Interviewer: The target is a quercetin dioxygenase-like cupin family protein from Paracandidimonas soli, with this sequence: MKSISKLLGILGLAALVPLAQAYDSSKGDFLLQADQLQWEASAKTQRQLVHEDSAYRVKTVRLRIPPNTDLPPHGVKNGYFIATVISGTLQVGFGKTFEDGGLKTLPPGGVFSHPDSQEHYARTGAEPVVLQVTIIEGEKPEQRHAH

The starting design is a 91-residue minibinder: MKEIANLLDGDGTYDPETVGFVSFDAGDYVVAAAVFRDARDPGRFNVQLVIHDAEDIDGEPRYKVAADATSLDEVRRILERFAEIAERVVA

Predicted structure:
Amino acid sequence: MKSISKLLGILGLAALVPLAQAYDSSKGDFLLQADQLQWEASAKTQRQLVHEDSAYRVKTVRLRIPPNTDLPPHGVKNGYFIATVISGTLQVGFGKTFEDGGLKTLPPGGVFSHPDSQEHYARTGAEPVVLQVTIIEGEKPEQRHAH
Amino acid sequence: MKEIANLLDGDGTYDPETVGFVSFDAGDYVVAAAVFRDARDPGRFNVQLVIHDAEDIDGEPRYKVAADATSLDEVRRILERFAEIAERVVA
């Protein structure tokens, strides 16, 4: 059985645990100020854990994409995501092959997603881009009993 | 590794929260290092080194280490130490 943490796999910096913790919605209200979030390095981006709830199989992170970066096609395995541009302007395209002509400009407030059968690729210009991404883990039913 | 030791000497594309960063391929690995400014104490920095298998860059890092600093000179010394660590890990 897959877990939400498996989709994001980057939270190995648990040694910094005295800092902000993921919210469990079964525990009631939460409120986080931006300066309570901790940046963590990863291979291509920097990440902040904003919220995680295993009961609803949902995780929210912020991703900082460095300036002048191309991100190759990728997607979410066995799940769904919604991404919102928090700051900077992202170029994003859909498909499994990076094509300059497919890039669309997405300024702050912009939103994108696609099914798990699709992929997206991205590019940043001179400014870094921060996205907030909510990921919902789970396999879609391969078939439904409502035949 | 010069990319890590010279991280602060790069193109200067800094922002308030991420002072510097580098990411590069090294054999079967992807190596990344970053310098973060503390959001609540701007005189403090956090320096991180992460190393991933090239085939598993979205998973858990094979190696990671972090250290705090209170000056850019201290940051540079930490980056020199992390450069030596990275050379050993990817060797």

How does it sit?

Designer: Its strands cover the target's W39 to K44 loop. Binder Q48 and S23 hydrogen-bond to that loop's backbone, F36 lies against target W39, E40, A41 and Q46, and F21 meets target P66. Binder D15 and R40 form salt bridges with target R64 and D35, respectively. All structures here are computed, and every binding outcome is judged from them rather than measured.

Interviewer: Does A34→L + I57→R help or hurt the binder?

Designer: It hurts predicted binding badly. Binder A34 grazes target A41 and I57 rests against target A43 and K44, but the mutant has no reliable pose. Crowding, or a positive charge beside that lysine, could be responsible.

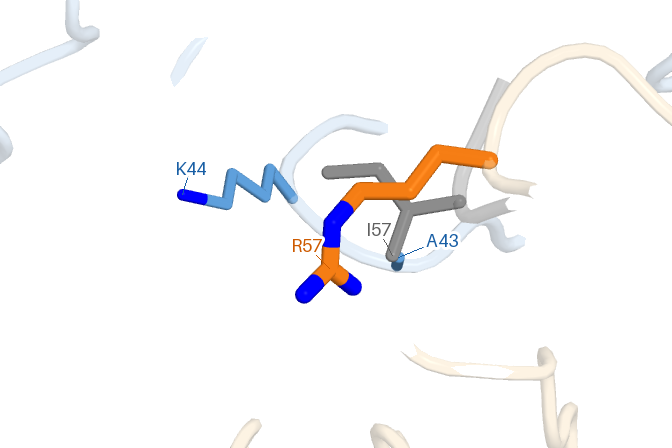
I57→R overlaid on the earlier pose near target A43 and K44, with the old side chain gray, the new one orange and target residues blue. Each close-up shows one of several predicted models, with close polar atoms joined by dashes; a bond that most other predictions lack is treated as absent in the text.

Interviewer: Should R40→K + K64→R bind worse than the incumbent, our best design so far?

Designer: No, it is predicted to bind about the same. The pose shifts, and binder K40 still touches target D35 but without the salt bridge. Binder R64 gains a hydrogen bond to target A41's backbone, which may compensate. Neither replacement is kept.

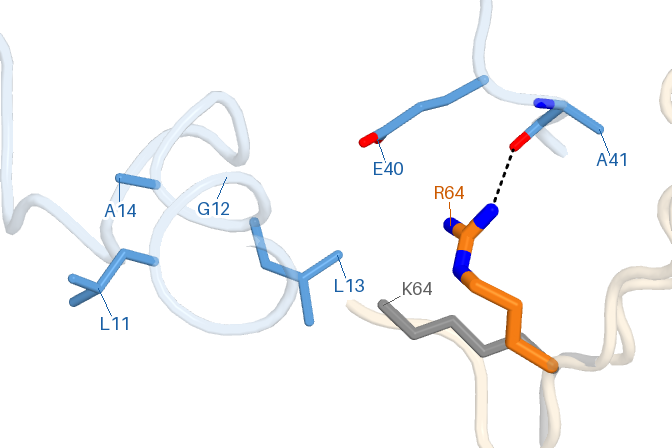
K64→R near target E40 and A41.

Interviewer: Would F21→M + A39→L make a stronger or weaker binder?

Designer: Much weaker, by prediction. Binder F21 meets target P66 and A39 meets target D35, whereas the mutant finds no dependable pose. Aromatic rings pair well with proline, so losing one may matter, but the leucine could also be responsible.

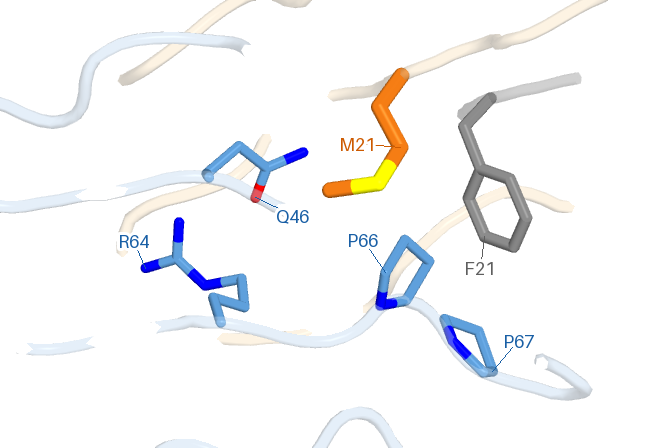
F21→M near target Q46, R64 and P66.

Interviewer: What does A66→F do to binding?

Designer: It neither helps nor hurts the prediction. The new ring reaches target E40, which the alanine does not. As the pose moves, binder F21 gains contacts while T18 and A32 lose some, possibly an even trade. The incumbent stays.

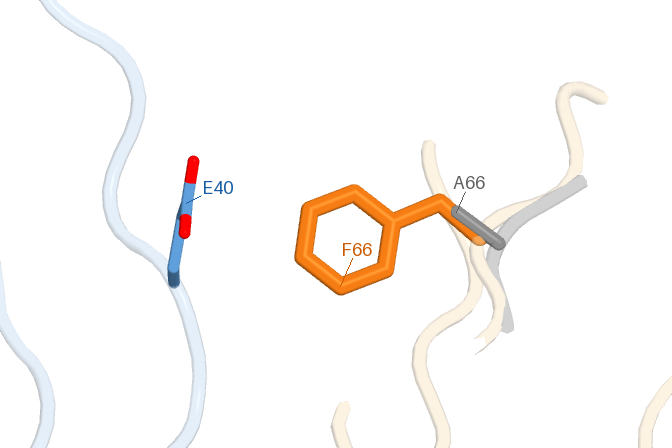
A66→F beside target E40.

Interviewer: Would we set G10→Q aside as a poorer binder?

Designer: Its expected binding is about equal, so the incumbent stands. The pose shifts, but neither residue at this binder loop position makes lasting contact with the target.

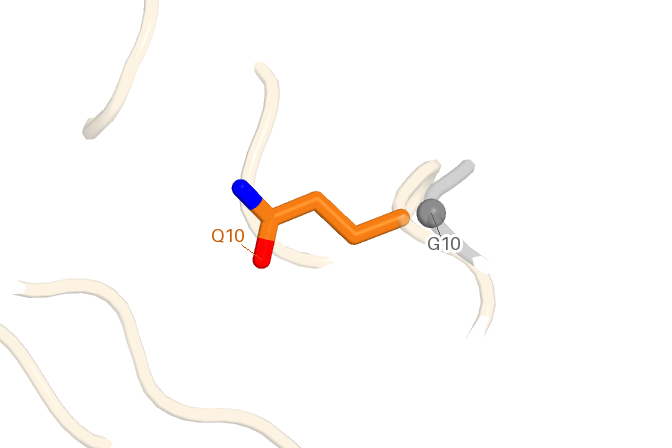
G10→Q, with no target residue close enough to draw.

Interviewer: Is H52→F stronger or weaker?

Designer: Stronger, in the prediction. The histidine touches target A43, while phenylalanine, in an adjusted pose, covers target S42 as well. A less polar ring plausibly suits these small residues. This mutant becomes the incumbent.

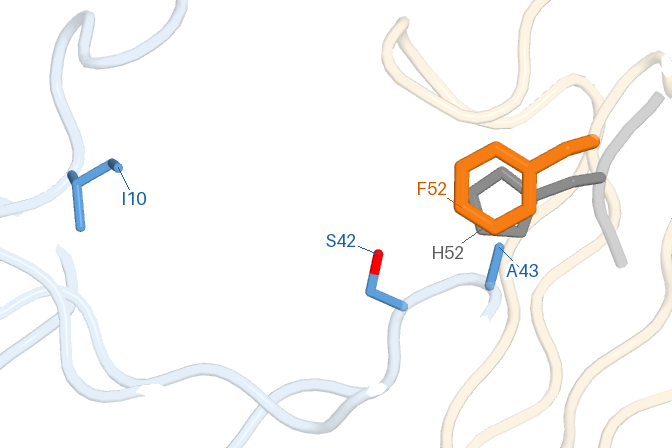
H52→F beside target S42 and A43.

Interviewer: Does E17→D + T18→I help or hurt?

Designer: Neither, as modelled. The shorter binder D17 loses the hydrogen bond to target W39 and only brushes it. Binder I18 keeps the threonine's contacts with target Q46 and R64 and adds W39, perhaps filling in. The pair is not kept.

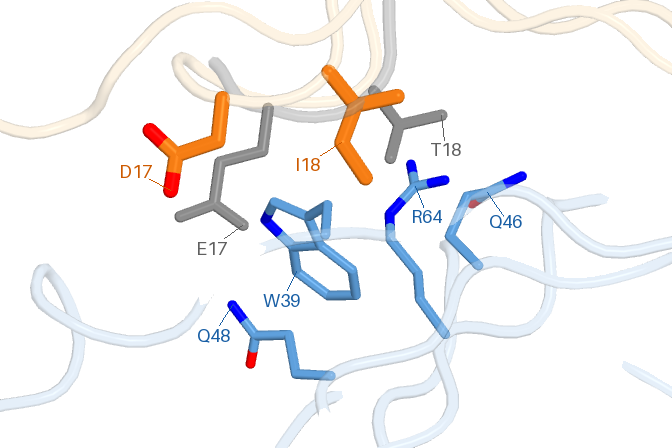
T18→I and E17→D near target W39, Q46 and R64.

Interviewer: Should F21→D + Q48→W fall below the incumbent?

Designer: Yes, far below in predicted binding. Binder D21 gains a salt bridge with target R64 but gives up the ring's contacts with target K44 and Q46. Binder W48 touches target E40 and A41, without glutamine's hydrogen bonds to the backbone of target W39 and A41. The pose moves, and either loss could be costly.

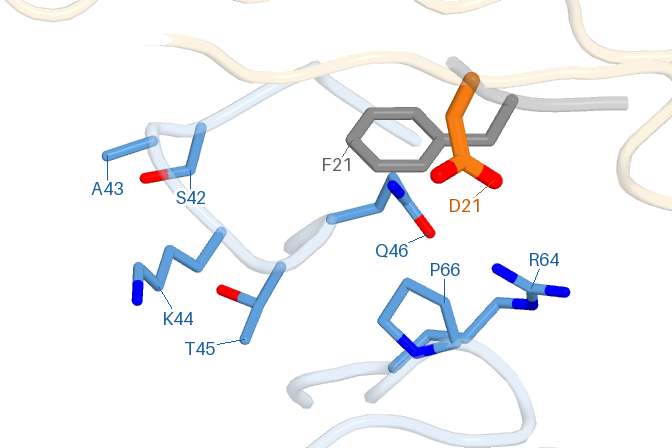
F21→D near target K44, Q46, R64 and P66.

Interviewer: How would you call F21→W + Q48→I?

Designer: Far weaker by prediction, with no trustworthy pose. Tryptophan keeps an aromatic ring at binder position 21, whereas isoleucine's side chain cannot make Q48's hydrogen bonds. I suspect the latter, though this pair cannot separate them.

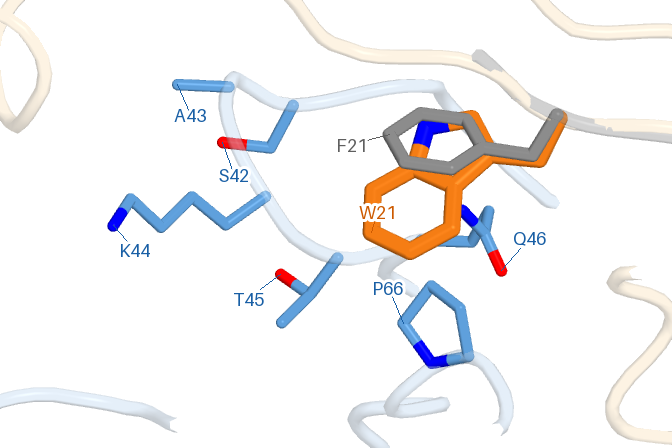
F21→W overlaid on the earlier pose near target K44, Q46 and P66.

Interviewer: What is the effect of Y14→F + F21→W + A39→P?

Designer: It helps predicted binding and becomes the incumbent. In a shifted pose, binder F14 keeps target P67 and P128 and adds Q46, R64 and P66. Binder W21 adds target A41, P39 stays against target D35, and binder D58 now hydrogen-bonds to target H74. Broader aromatic coverage may explain it, but no single replacement can take credit. Tryptophan evidently can fit at 21, which strengthens my suspicion of Q48→I.

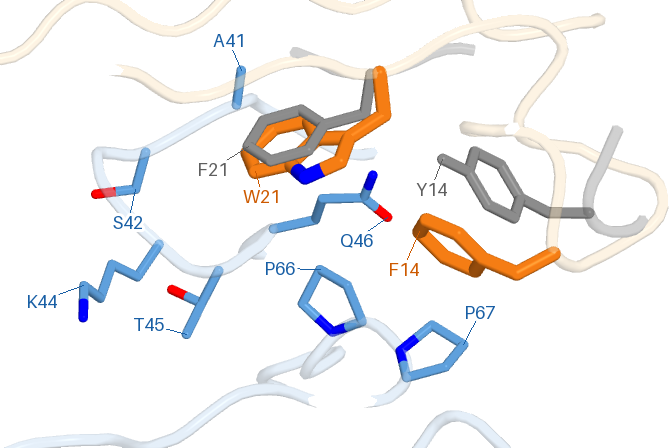
F21→W and Y14→F near target A41, K44, Q46, P66 and P67.

Interviewer: Is S23→F expected to bind worse than that?

Designer: Yes, worse. The ring lies against target A43 and K44 but cannot make serine's hydrogen bond to A43's backbone. Nearby contacts rearrange, with binder W21 and V50 leaving target A41. A small polar side chain seems better suited here.

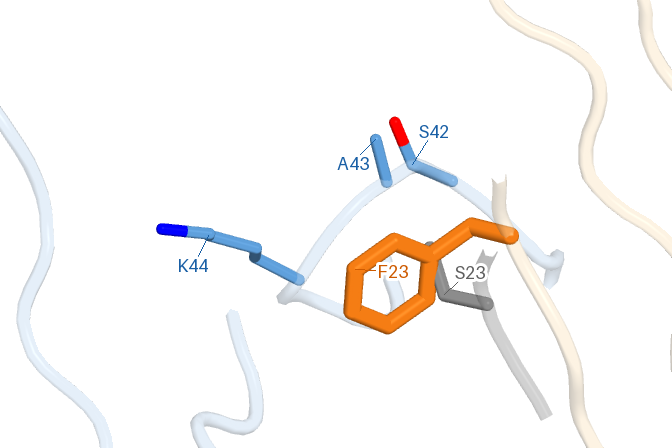
S23→F beside target S42, A43 and K44.

Interviewer: And D11→T + S23→F, stronger or weaker?

Designer: Weaker again in the prediction. Binder position 11 has no stable target contact with either residue, and F23 loses the same hydrogen bond. The threonine brings no evident rescue, so the incumbent remains.

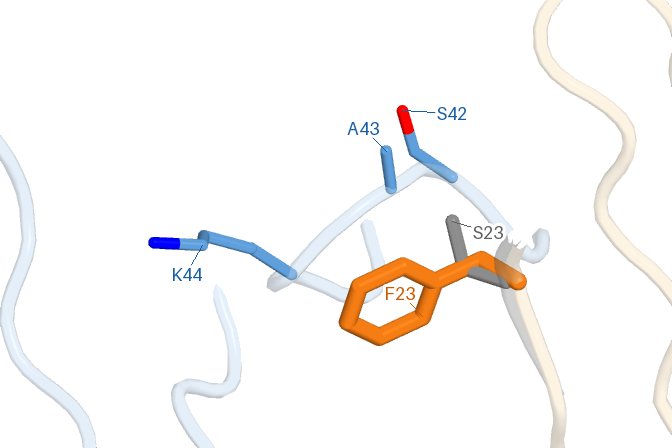
S23→F in the double mutant, beside target S42, A43 and K44.

Interviewer: Does R40→L help or hurt?

Designer: It hurts modelled binding greatly. Arginine lies against target D35, which leucine scarcely reaches. The pose shifts, and binder D58 loses its hydrogen bond to target H74. Since lysine is tolerated in an earlier mutant, a long, positive side chain seems to suit this acidic spot, even without a steady salt bridge.

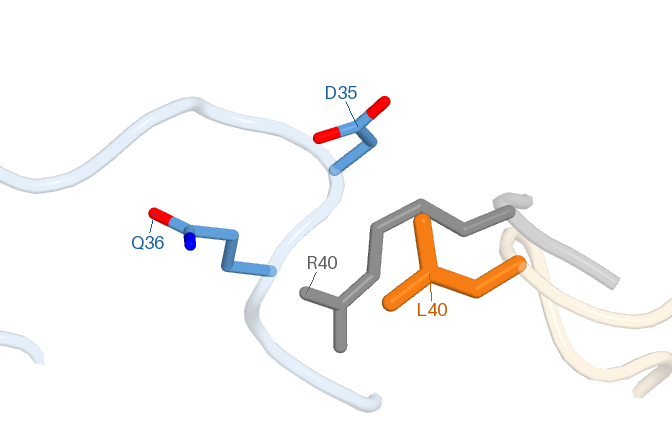
R40→L near target D35 and Q36.

Interviewer: Should E17→N + A66→F bind worse than the incumbent?

Designer: No, it is predicted to bind better, and it takes over. Binder N17 gives up a hydrogen bond to target W39 and a salt bridge with target R64. Binder F66 reaches target E40, and in the new pose binder W21 hydrogen-bonds to target S42's backbone. A66→F alone makes little difference in the starting design, so the gain may depend on the pairing or the intervening changes.

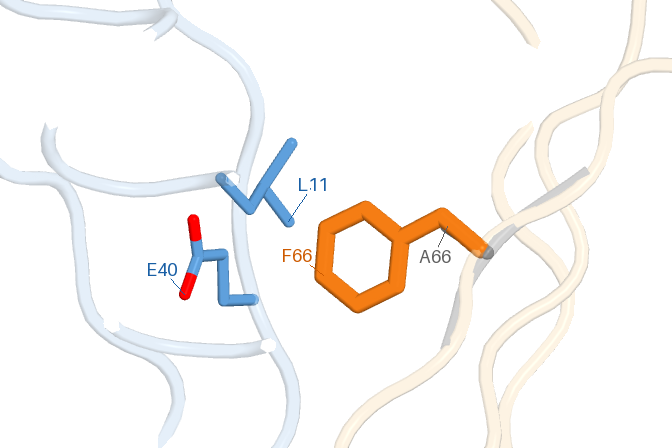
A66→F near target L11 and E40.

Interviewer: Would T18→R be stronger or weaker?

Designer: Much weaker, as computed. Threonine hydrogen-bonds to target Q46 and R64, and arginine keeps only Q46. The pose moves, breaking the hydrogen bonds from binder W21 to target S42 and binder D58 to target H74. A long, positive side chain beside target R64 probably brings crowding or repulsion.

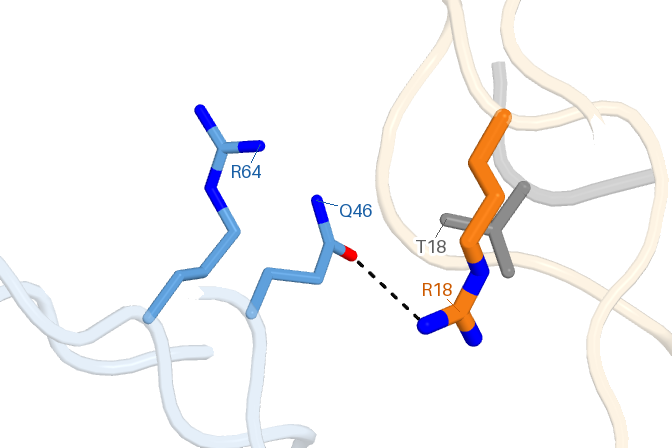
T18→R near target Q46 and R64.

Interviewer: What does A32→G + F36→W + E60→L do?

Designer: It sharply lowers predicted binding, leaving no credible pose. It alters binder A32 against target S42, F36 against target W39, E40 and Q46, and E60's salt bridge with target K59. Glycine may loosen the strand, tryptophan may crowd, and leucine removes the charge, so the cause is unresolved.

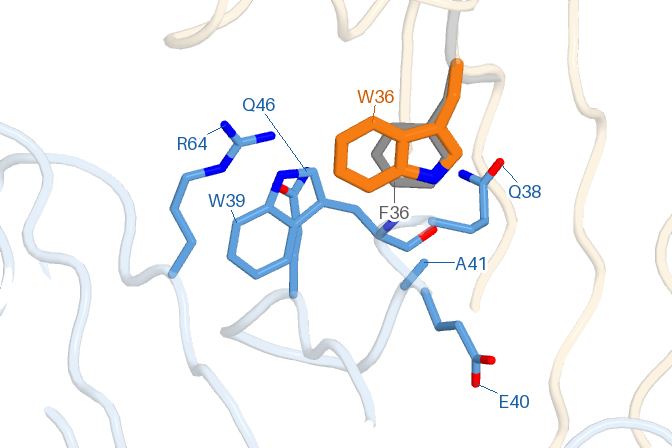
F36→W overlaid on the earlier pose near target W39, E40 and Q46.

Interviewer: Is F14→L + A32→H + K64→W likely to trail the incumbent?

Designer: Yes, the prediction is far worse. The pose shifts, binder L14 loses target Q46 and P66, and binder W64 forfeits lysine's salt bridge with target E40. Binder H32 adds hydrogen bonds to target Q46 and S42's backbone, but binder T18 and W21 lose theirs to those residues. The histidine may simply displace existing partners, though its effect is not isolated.

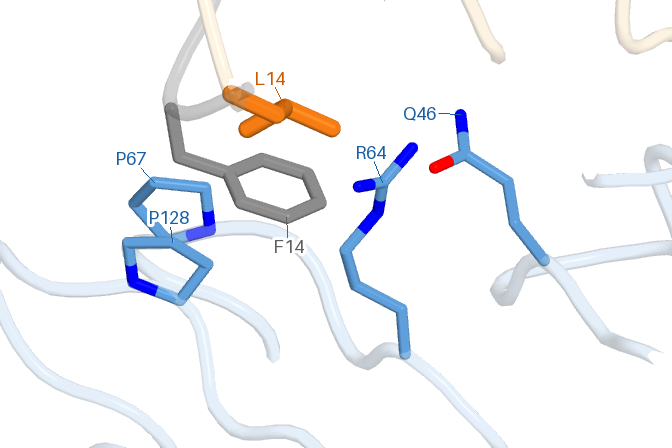
F14→L near target Q46, R64, P67 and P128.

Interviewer: Does T18→Y + F36→Q + R62→V come out stronger or weaker?

Designer: Far weaker in predicted binding. In an altered pose, binder Y18 loses threonine's hydrogen bonds and has no lasting target contact. Binder Q36 meets target Q38 and bonds to W39's backbone, but leaves target E40 and Q46. Binder position 62 stays off the interface, so the other replacements are likelier causes.

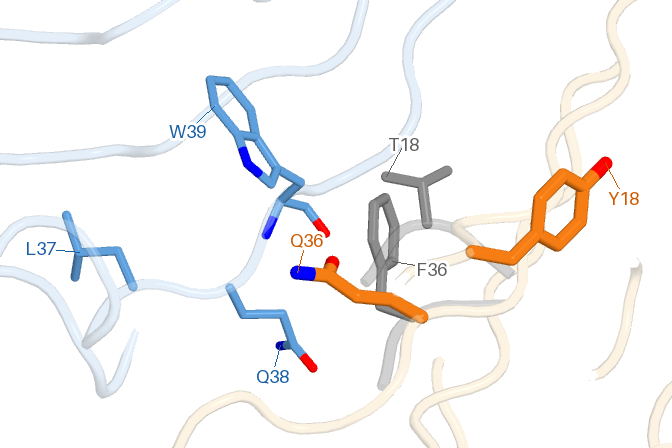
F36→Q and T18→Y near target L37, Q38 and W39.

Interviewer: Does R62→Y help or hurt?

Designer: Neither, by prediction. The pose shifts, but neither side chain holds a contact with the target, and the incumbent stays.

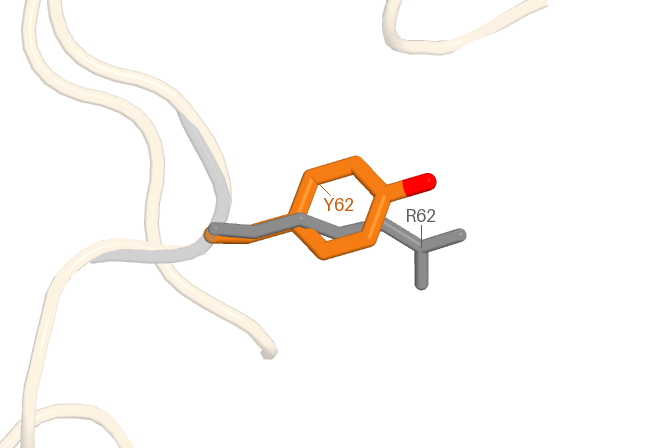
R62→Y, with no target residue close enough to draw.

Interviewer: Which design is best overall?

Designer: The one carrying Y14→F + E17→N + F21→W + A39→P + H52→F + A66→F. It is predicted to bind far better than the start, with a confidently modelled interface.

Its sequence is: MKEIANLLDGDGTFDPNTVGWVSFDAGDYVVAAAVFRDPRDPGRFNVQLVIFDAEDIDGEPRYKVFADATSLDEVRRILERFAEIAERVVA

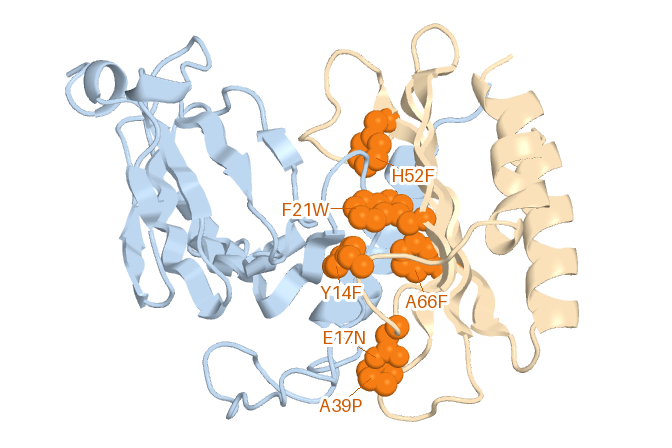
The final complex, with the target pale blue, the binder pale orange and side chains that differ from the start as orange spheres.

Interviewer: What does this target want from a binder?

Designer: The predictions favor aromatic coverage of its exposed surface. Binder F14 and W21 cover the region around target Q46 and P66, F36 covers target W39 and E40, and F52 sits on target S42. Only F52's benefit is shown by a lone replacement.

They also favor compact polar side chains that satisfy the target's hydrogen-bonding groups: binder S23 and Q48 for the loop backbone, and T18 for target Q46 and R64. Around the edges, charges are complementary, with binder R40 by target D35, D15 by target R64, E60 by target K59 and K64 by target E40.

They argue against a bulky ring at binder position 23, arginine at 18 and leucine at 40. Less certainly, they discourage replacing Q48 or giving up the rings at 14, 21 and 36. Replacements away from the interface, at 10 and 62, offer no predicted gain.